Designing a minibinder against UPF0237 protein HMPREF1143_1100

The target is UPF0237 protein HMPREF1143_1100 from Bacillota, or possibly one domain of it.

Target sequence: MNAVVTVVGKDMVGIIHKVSGKLLEHNLNILDINQSVVGDYFTMIMLIDITNIGENFEKLCSEFDEIGKEIGQKIIIQHENLFNAMHTI

Starting binder sequence: SEEEKEEEALKKAKEAFERQKERLYKLAEEHMPEAYEAFKRLFATLEKLAEEYIEEGEIIMPLLLFELLYNFAKKMERRIEEKIAKQ

The predicted pose of the binder on its target:
């Protein structure tokens, strides 16, 4: 089960710490990170193993929205693991 | 000029991402159709964000976004290829 977290905004101290710290609180493993800073801009995309999230995904989304407001970053989290087709006839 | 070089770099980064995205889509649609649908949603959202920056007259942020997307798509292609090779 995976999610993708994207962080975009003005560069500032502690962005990675805040985001990764939240993932640690939920015991989630980071599978891949791509991150760049050029000029004043920060971008990052993370592939996350959310197998252990259980019922807490909506809480995680809310917490990332709050972190985004706190640190002035746009944070987008998207479920990758909603890919199983459920066919009803 | 430096701005002209930056605009050319943006155009090249967008084109490179679009080519890499199509490679990933073809592979994912065939081998991991659930992931294919997820990639389409992911890329649509982030491409729209990049285009919004372009419409605002930005060059560097959308350049970074397309490079980020390119690298991510390339890594995802490799992950799928590795899964196929283990079969």
């Amino acid at each position: 089960m995976n999610a993708v977290v994207t962080v975009v905004g003005k560069d500032m101290v502690g962005i990675i710490h805040k985001v990764s710290g939240k993932l640690l609180e939920h015991n989630l493993n980071i599978l891949d990170i791509n991150q760049s800073v050029v000029g004043d801009y920060f971008t990052m995309i993370m592939l996350i193993d959310i197998t252990n999230i259980g019922e807490n995904f909506e809480k995680l989304c809310s917490e990332f929205d709050e972190i985004g407001k706190e640190i002035g970053q746009k944070i987008i989290i998207q479920h990758e693991n909603l890919f199983n087709a459920m066919h009803t006839i | 000029s430096e701005e002209e070089k930056e605009e050319e770099a943006l155009k090249k980064a967008k084109e490179a991402f679009e080519r890499q995205k199509e490679r990933l889509y073809k592979l994912a649609e065939e081998h991991m159709p659930e992931a294919y649908e997820a990639f389409k949603r992911l890329f649509a959202t982030l491409e729209k964000l990049a285009e919004e920056y372009i419409e605002e007259g930005e060059i560097i942020m959308p350049l970074l976004l397309f490079e980020l997307l390119y690298n991510f798509a390339k890594k995802m292609e490799r992950r799928i290829e590795e899964k196929i090779a283990k079969q």

All structures and effects on binding described here are computed predictions rather than measurements.

Problem 1. In what direction, if any, would the binder substitutions Y53F and M61K move binding to the target?

Solution. In neither direction; predicted binding stays put. On binder helix 2, Tyr53 only grazes target Val8, whereas Phe53 rests against target Val8 and Lys74. On helix 3, Lys61 keeps methionine's contacts with target Val8 and Tyr41, probably through the hydrocarbon part of its side chain. The starting design remains the current lead.

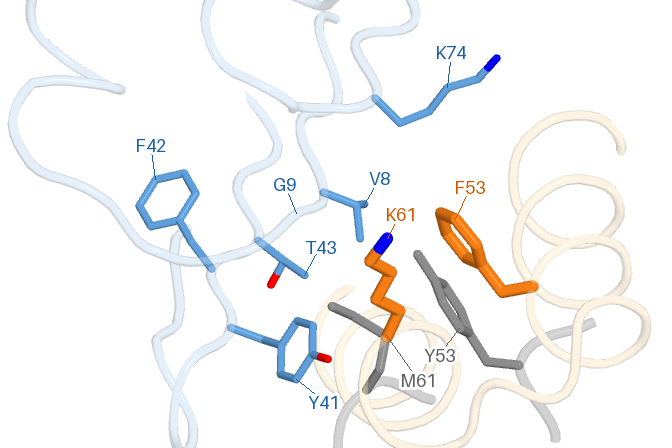
M61K and Y53F near target Val8, Tyr41 and Lys74, with old side chains gray, new ones orange and target residues blue. Dashes in these pictures mark polar contacts in a single prediction; the text counts only contacts that most of the models share.

Problem 2. Would the R79W variant outcompete the current lead for the target?

Solution. Plausibly not; they are predicted to be evenly matched. Arg79, on binder helix 3, hydrogen-bonds to the backbone of target Leu31, while Trp79 lies against target Met86 instead. Trading a polar contact for a nonpolar one seems to break even, and the substitution is set aside.

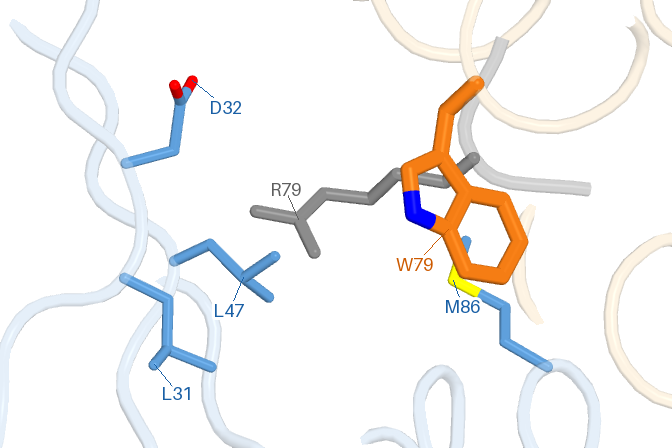
R79W with target Leu31, Asp32, Leu47 and Met86.

Problem 3. What does E34Y do to binding?

Solution. Nothing notable; modelled binding holds steady. Glu34, on binder helix 2, scarcely reaches target Ala85, and Tyr34 sets its ring against target His87. The added contact brings no evident benefit, so Glu34 stays.

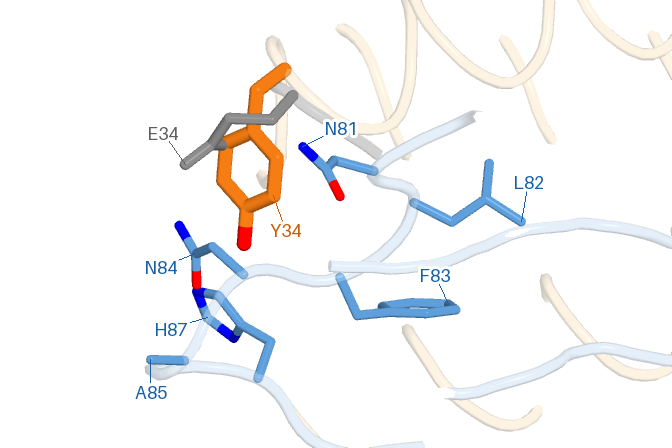
E34Y beside target Ala85 and His87.

Problem 4. Which way, if any, would I60F and M61I move binding?

Solution. Downward, in the prediction. On binder helix 3, Phe60 meets target Tyr41 just as Ile60 does. Ile61 also touches that tyrosine but loses methionine's contact with target Val8. A shorter, branched side chain may be unable to span both, although the bulkier Phe60 could share the blame. Neither substitution is kept.

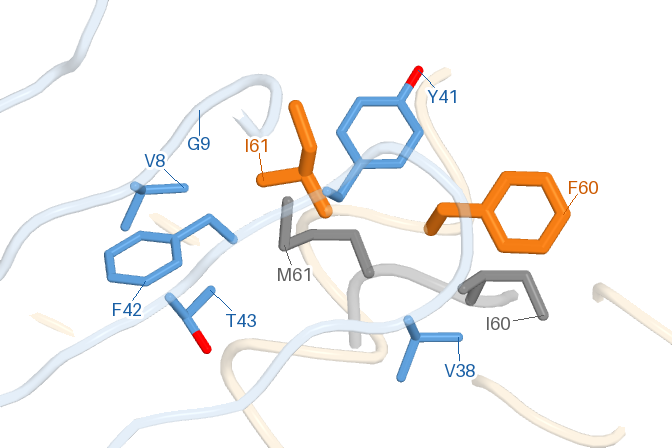
M61I and I60F near target Val8, Val38 and Tyr41.

Problem 5. Would a variant with L42T and M61F outcompete the current lead?

Solution. Probably not; their computed binding is much the same. Thr42, on binder helix 2, preserves leucine's contact with target Val4 and adds a backbone hydrogen bond with target Gln78. Binder Phe61 holds target Val8 but lets go of Tyr41. Elsewhere, binder Ala35 and Phe39 reach target Ala85 and Met86. Gains and losses may cancel, and the current lead stands.

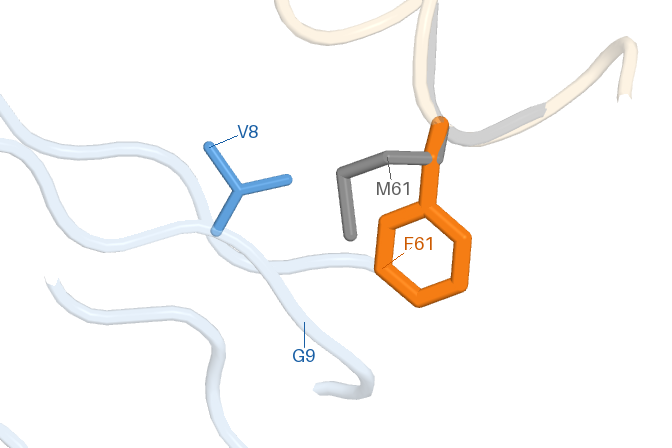
M61F near target Val8 and Gly9, with the old binder laid onto the new pose.

Problem 6. What do E34F and L46Y do to binding?

Solution. They greatly weaken predicted binding and are discarded. In the current lead, Leu46 on helix 2 sits against Thr6 in a target strand, while binder Glu34 only brushes target Ala85. The variant cannot be placed reliably on the target, so its contacts are unknown. Since position 34 accepts an aromatic ring in step 3, crowding by Tyr46 is the likelier cause, though it is not tested alone.

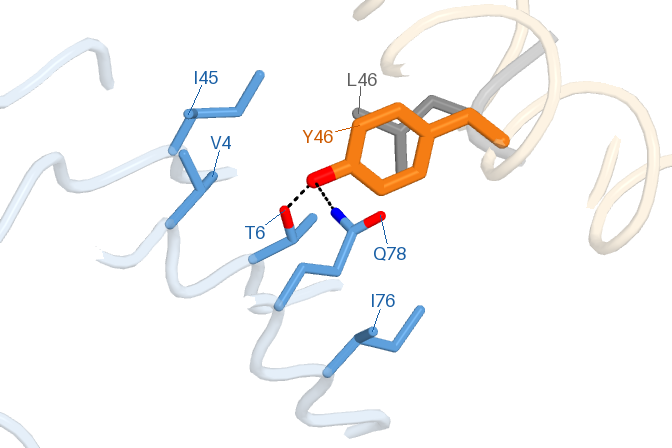
L46Y with target Val4, Thr6, Ile45 and Ile76.

Problem 7. In what direction, if any, would L42F, L65R and L68F move binding?

Solution. Sharply downward, by prediction, so none is kept. In the current lead, Leu42 contacts target Val4, Leu65 grazes target Val8, and Leu68 lies on target Asn34, Met44 and Ile45. No dependable arrangement emerges for the variant. Two larger rings and a charge may be too much for this mostly nonpolar strand surface, but their effects cannot be separated.

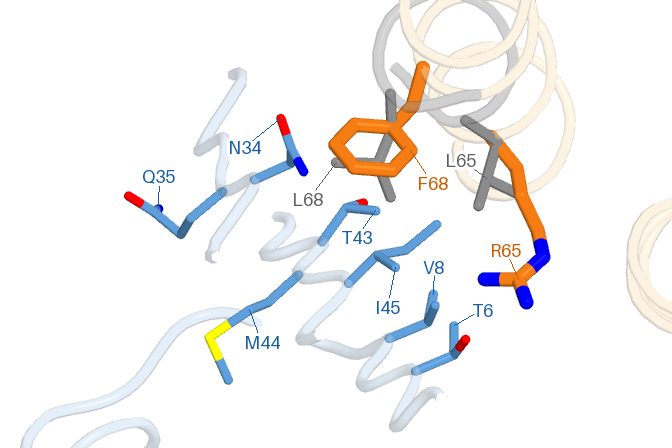
L68F and L65R with target Val8, Asn34, Met44 and Ile45.

Problem 8. Would the A35I, L68E, K75N variant outcompete the current lead?

Solution. No, it is expected to lose. Ile35, on binder helix 2, reaches target Ala85, Met86 and Ile89, where alanine has no stable contact. Binder Glu68 gives up leucine's packing, touches target Thr43, and hydrogen-bonds to target Ser36 and the Gln35 backbone. Binder Asn75 loses lysine's salt bridge to target Asp32 and hydrogen bond to target Asn34. These losses on helix 3 may outweigh the gains, and all three substitutions are dropped.

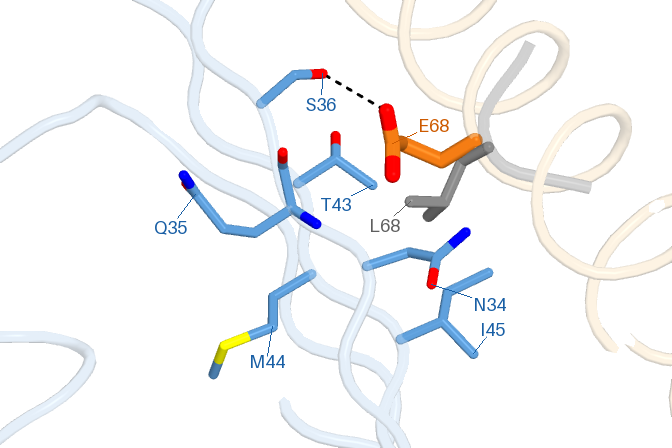
L68E among target Gln35, Ser36, Thr43 and Ile45.

Problem 9. What do I60V and R79F do to binding?

Solution. Little; predicted binding is about the same. The smaller binder Val60 still reaches target Tyr41. Binder Phe79 exchanges arginine's hydrogen bond for packing against Phe83 and Met86 in a target helix. As in step 2, a ring here finds nonpolar partners without a clear gain, and the current lead is unchanged.

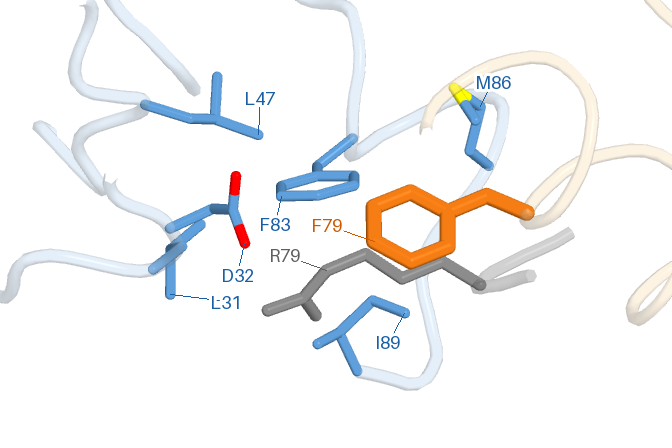
R79F with target Leu31, Phe83 and Met86.

Problem 10. Where, if anywhere, would M61Y, F72H and M76V take binding?

Solution. Predicted binding goes down. Binder Tyr61 keeps methionine's partners and adds hydrogen bonds to the backbone of target Gly9 and Lys10. Farther along helix 3, however, Phe72 and Met76 no longer cover target Ile45 and Leu47: His72 hydrogen-bonds to target Glu80, which Val76 hardly reaches. New polar bonds apparently fail to repay the lost hydrophobic packing, and the set is rejected.

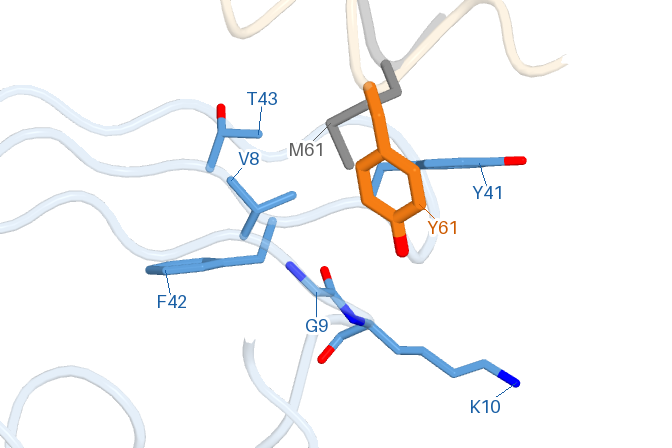
M61Y beside target Val8, Gly9, Lys10 and Tyr41.

Problem 11. Would a variant carrying M32A and R79W outcompete the current lead?

Solution. Yes, it is predicted to, and it becomes the current lead. Met32, in a binder loop, has no lasting target contact, but Ala32 meets target Ile89. Binder Trp79 replaces the hydrogen bond to target Leu31 with packing against target Phe83, Met86 and His87. Binder Phe39 and Phe72 also gain target Met86 and Leu82, respectively.

Because R79W alone changes little in step 2, M32A makes the difference here. The smaller residue may let the target helix settle closer, though whether it helps without the tryptophan is untested.

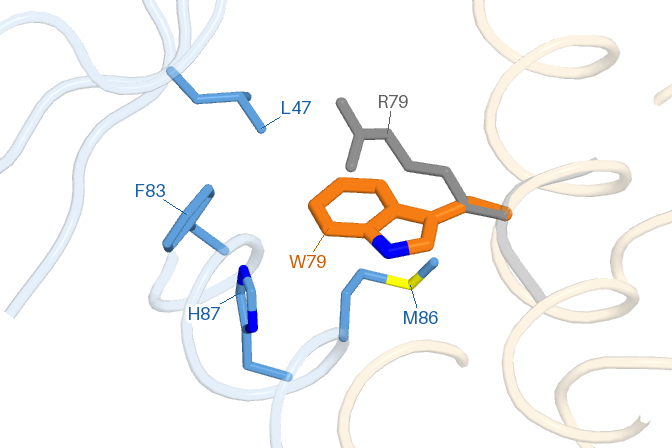
R79W with target Phe83, Met86 and His87, with the old binder laid onto the new pose.

Problem 12. What does L64V do to binding?

Solution. It strengthens modelled binding and is carried forward. Leu64, on binder helix 3, contacts target Val8, Tyr41 and Thr43, while Val64 sits against target Val38 and Tyr41. The gain belongs to this single substitution, yet the contacts do not show why. A side chain branched close to the backbone may fit these strands more comfortably.

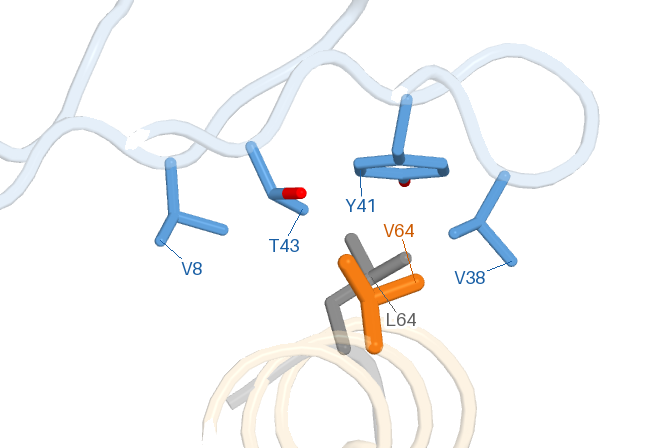
L64V among target Val8, Val38, Tyr41 and Thr43.

Problem 13. In what direction, if any, would Y53F, I60M and L68A move binding?

Solution. Upward, as computed, and all three join the current lead. Binder Phe53 leans on target Val8 and Lys74, where tyrosine only skims the lysine. Binder Met60 keeps isoleucine's contact with target Tyr41. Binder Ala68 retains target Thr43 but releases Met44 and Ile45, while nearby binder Phe72 gains target Leu47 and loses Asn34. Less bulk at 68 may let helix 3 sit better, but no substitution can be credited alone; Phe53 makes the same contacts in step 1 without a net gain.

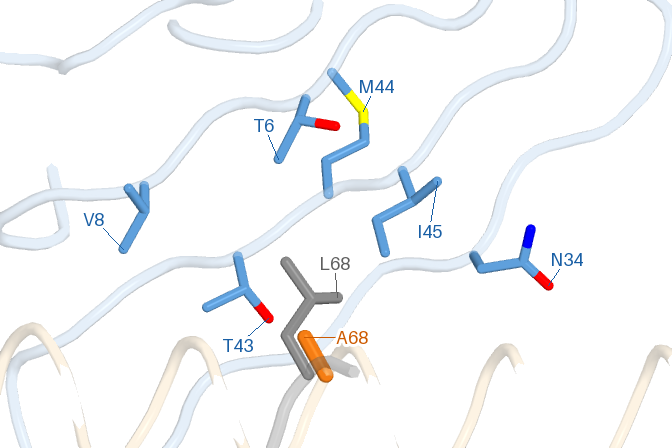
L68A facing target Thr43, Met44 and Ile45.

Problem 14. Would the V64I, E67H variant outcompete the current lead?

Solution. Plausibly not; they look level in the prediction, so neither is adopted. Binder Ile64 shares valine's contacts with target Tyr41 and Thr43 but touches Val8 in place of Val38. On the same helix, Glu67 grazes target Val38 and His67 finds no regular partner. Isoleucine is as large as leucine but branches like valine, which suggests that shape matters at 64.

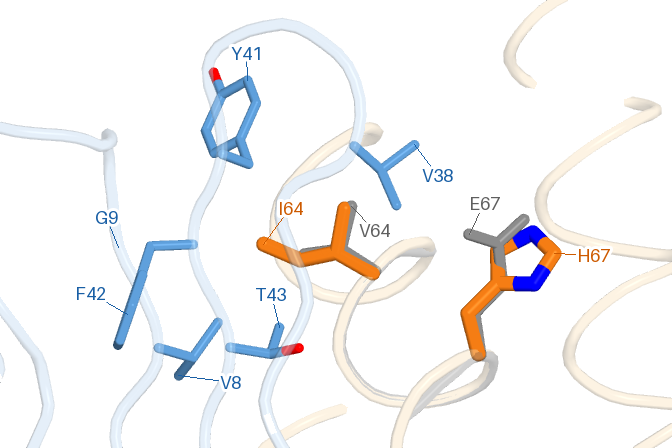
V64I and E67H near target Val8, Val38, Tyr41 and Thr43.

Problem 15. What does F39L do to binding?

Solution. Nothing much is expected to change. Phe39, on binder helix 2, touches target Leu82 and Met86, and leucine keeps only Leu82. The lost contact seems dispensable, perhaps because binder Trp79 also covers that methionine. Phe39 stays.

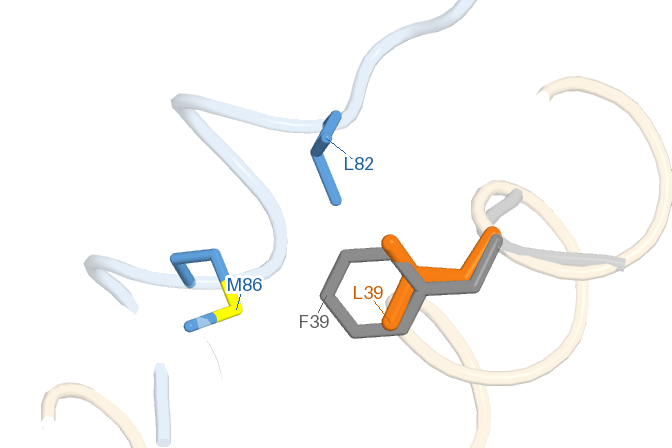
F39L beside target Leu82 and Met86.

Problem 16. Which way, if any, would M61R and E67P move binding?

Solution. Neither way; computed binding stays level, and the current lead holds. Binder Arg61 lies along target Val8, Gly9 and Tyr41 as methionine does. Binder Pro67 loses glutamate's faint touch on target Val38, and binder Ala38 parts from target Leu82. Proline usually strains a helix, and the contacts do not explain why it is tolerated here.

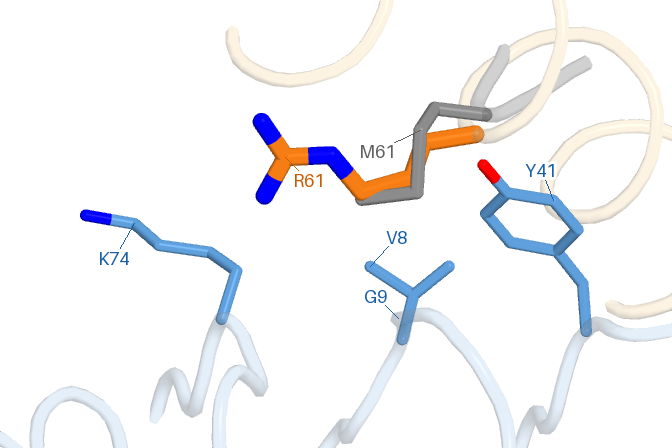
M61R with target Val8, Gly9, Tyr41 and Lys74.

Problem 17. Would a variant with E7L, F39L and M61K outcompete the current lead?

Solution. Probably not; the prediction is roughly a tie, and none is kept. Position 7, on binder helix 1, has no settled target contact with either residue. Binder Leu39 again loses target Met86, and binder Lys61 keeps target Val8 and Tyr41 but loses Gly9. New contacts from binder Leu65 to target Val8 and from binder Met76 to target Met86 may compensate.

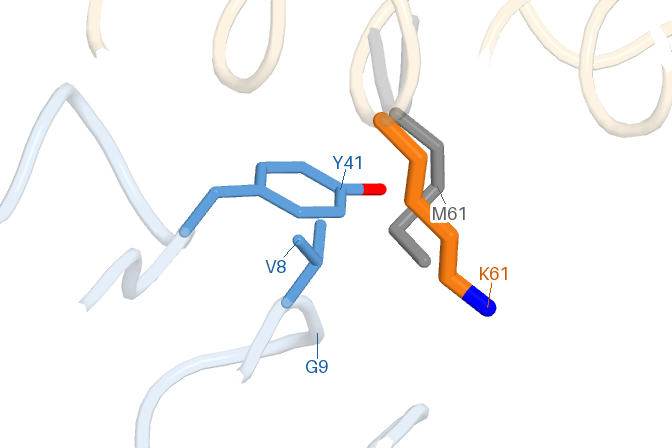
M61K beside target Val8, Gly9 and Tyr41.

The best design overall comes from step 13. It carries M32A, Y53F, I60M, L64V, L68A and R79W, has a confidently modelled interface, and is predicted to bind far better than the start.

Final binder sequence: SEEEKEEEALKKAKEAFERQKERLYKLAEEHAPEAYEAFKRLFATLEKLAEEFIEEGEIMMPLVLFEALYNFAKKMERWIEEKIAKQ

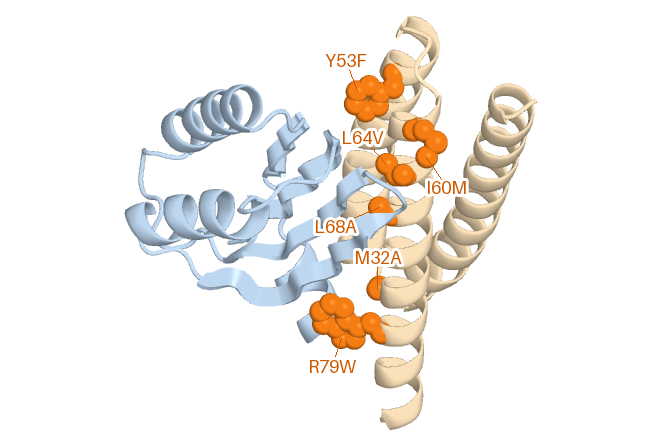
The whole final complex, with the target pale blue, the binder pale orange and side chains that differ from the start as orange spheres.

The predictions favor two largely nonpolar binder helices laid across the target's strands. On helix 2, Leu42, Thr45, Leu46, Leu49 and Phe53 cover target Val4, Thr6, Val8, Lys74 and Ile76. On helix 3, they favor a nonpolar residue at 60 against target Tyr41, and a long, flexible one at 61 that also reaches target Val8; methionine, lysine and arginine all appear to serve. Valine or isoleucine suits 64, alanine suffices at 68, and Phe72 covers target Ile45, Leu47 and Leu82.

Near the target's C-terminal helix, the favored pairing is a small residue at binder position 32, against target Ile89, with tryptophan at 79, against target Phe83 and Met86. Polar contacts complete the modelled interface, including salt bridges from binder Lys75 to target Asp32 and from binder Arg41 to target Glu80.

What to avoid is less certain, because every predicted loss involves several substitutions. The likely hazards are large rings or charges crowded against the strands at binder positions 42, 46, 65 and 68, a short branched residue at 61 beside a ring at 60, removal of the Lys75 salt bridge, and giving up hydrophobic packing at 72 and 76.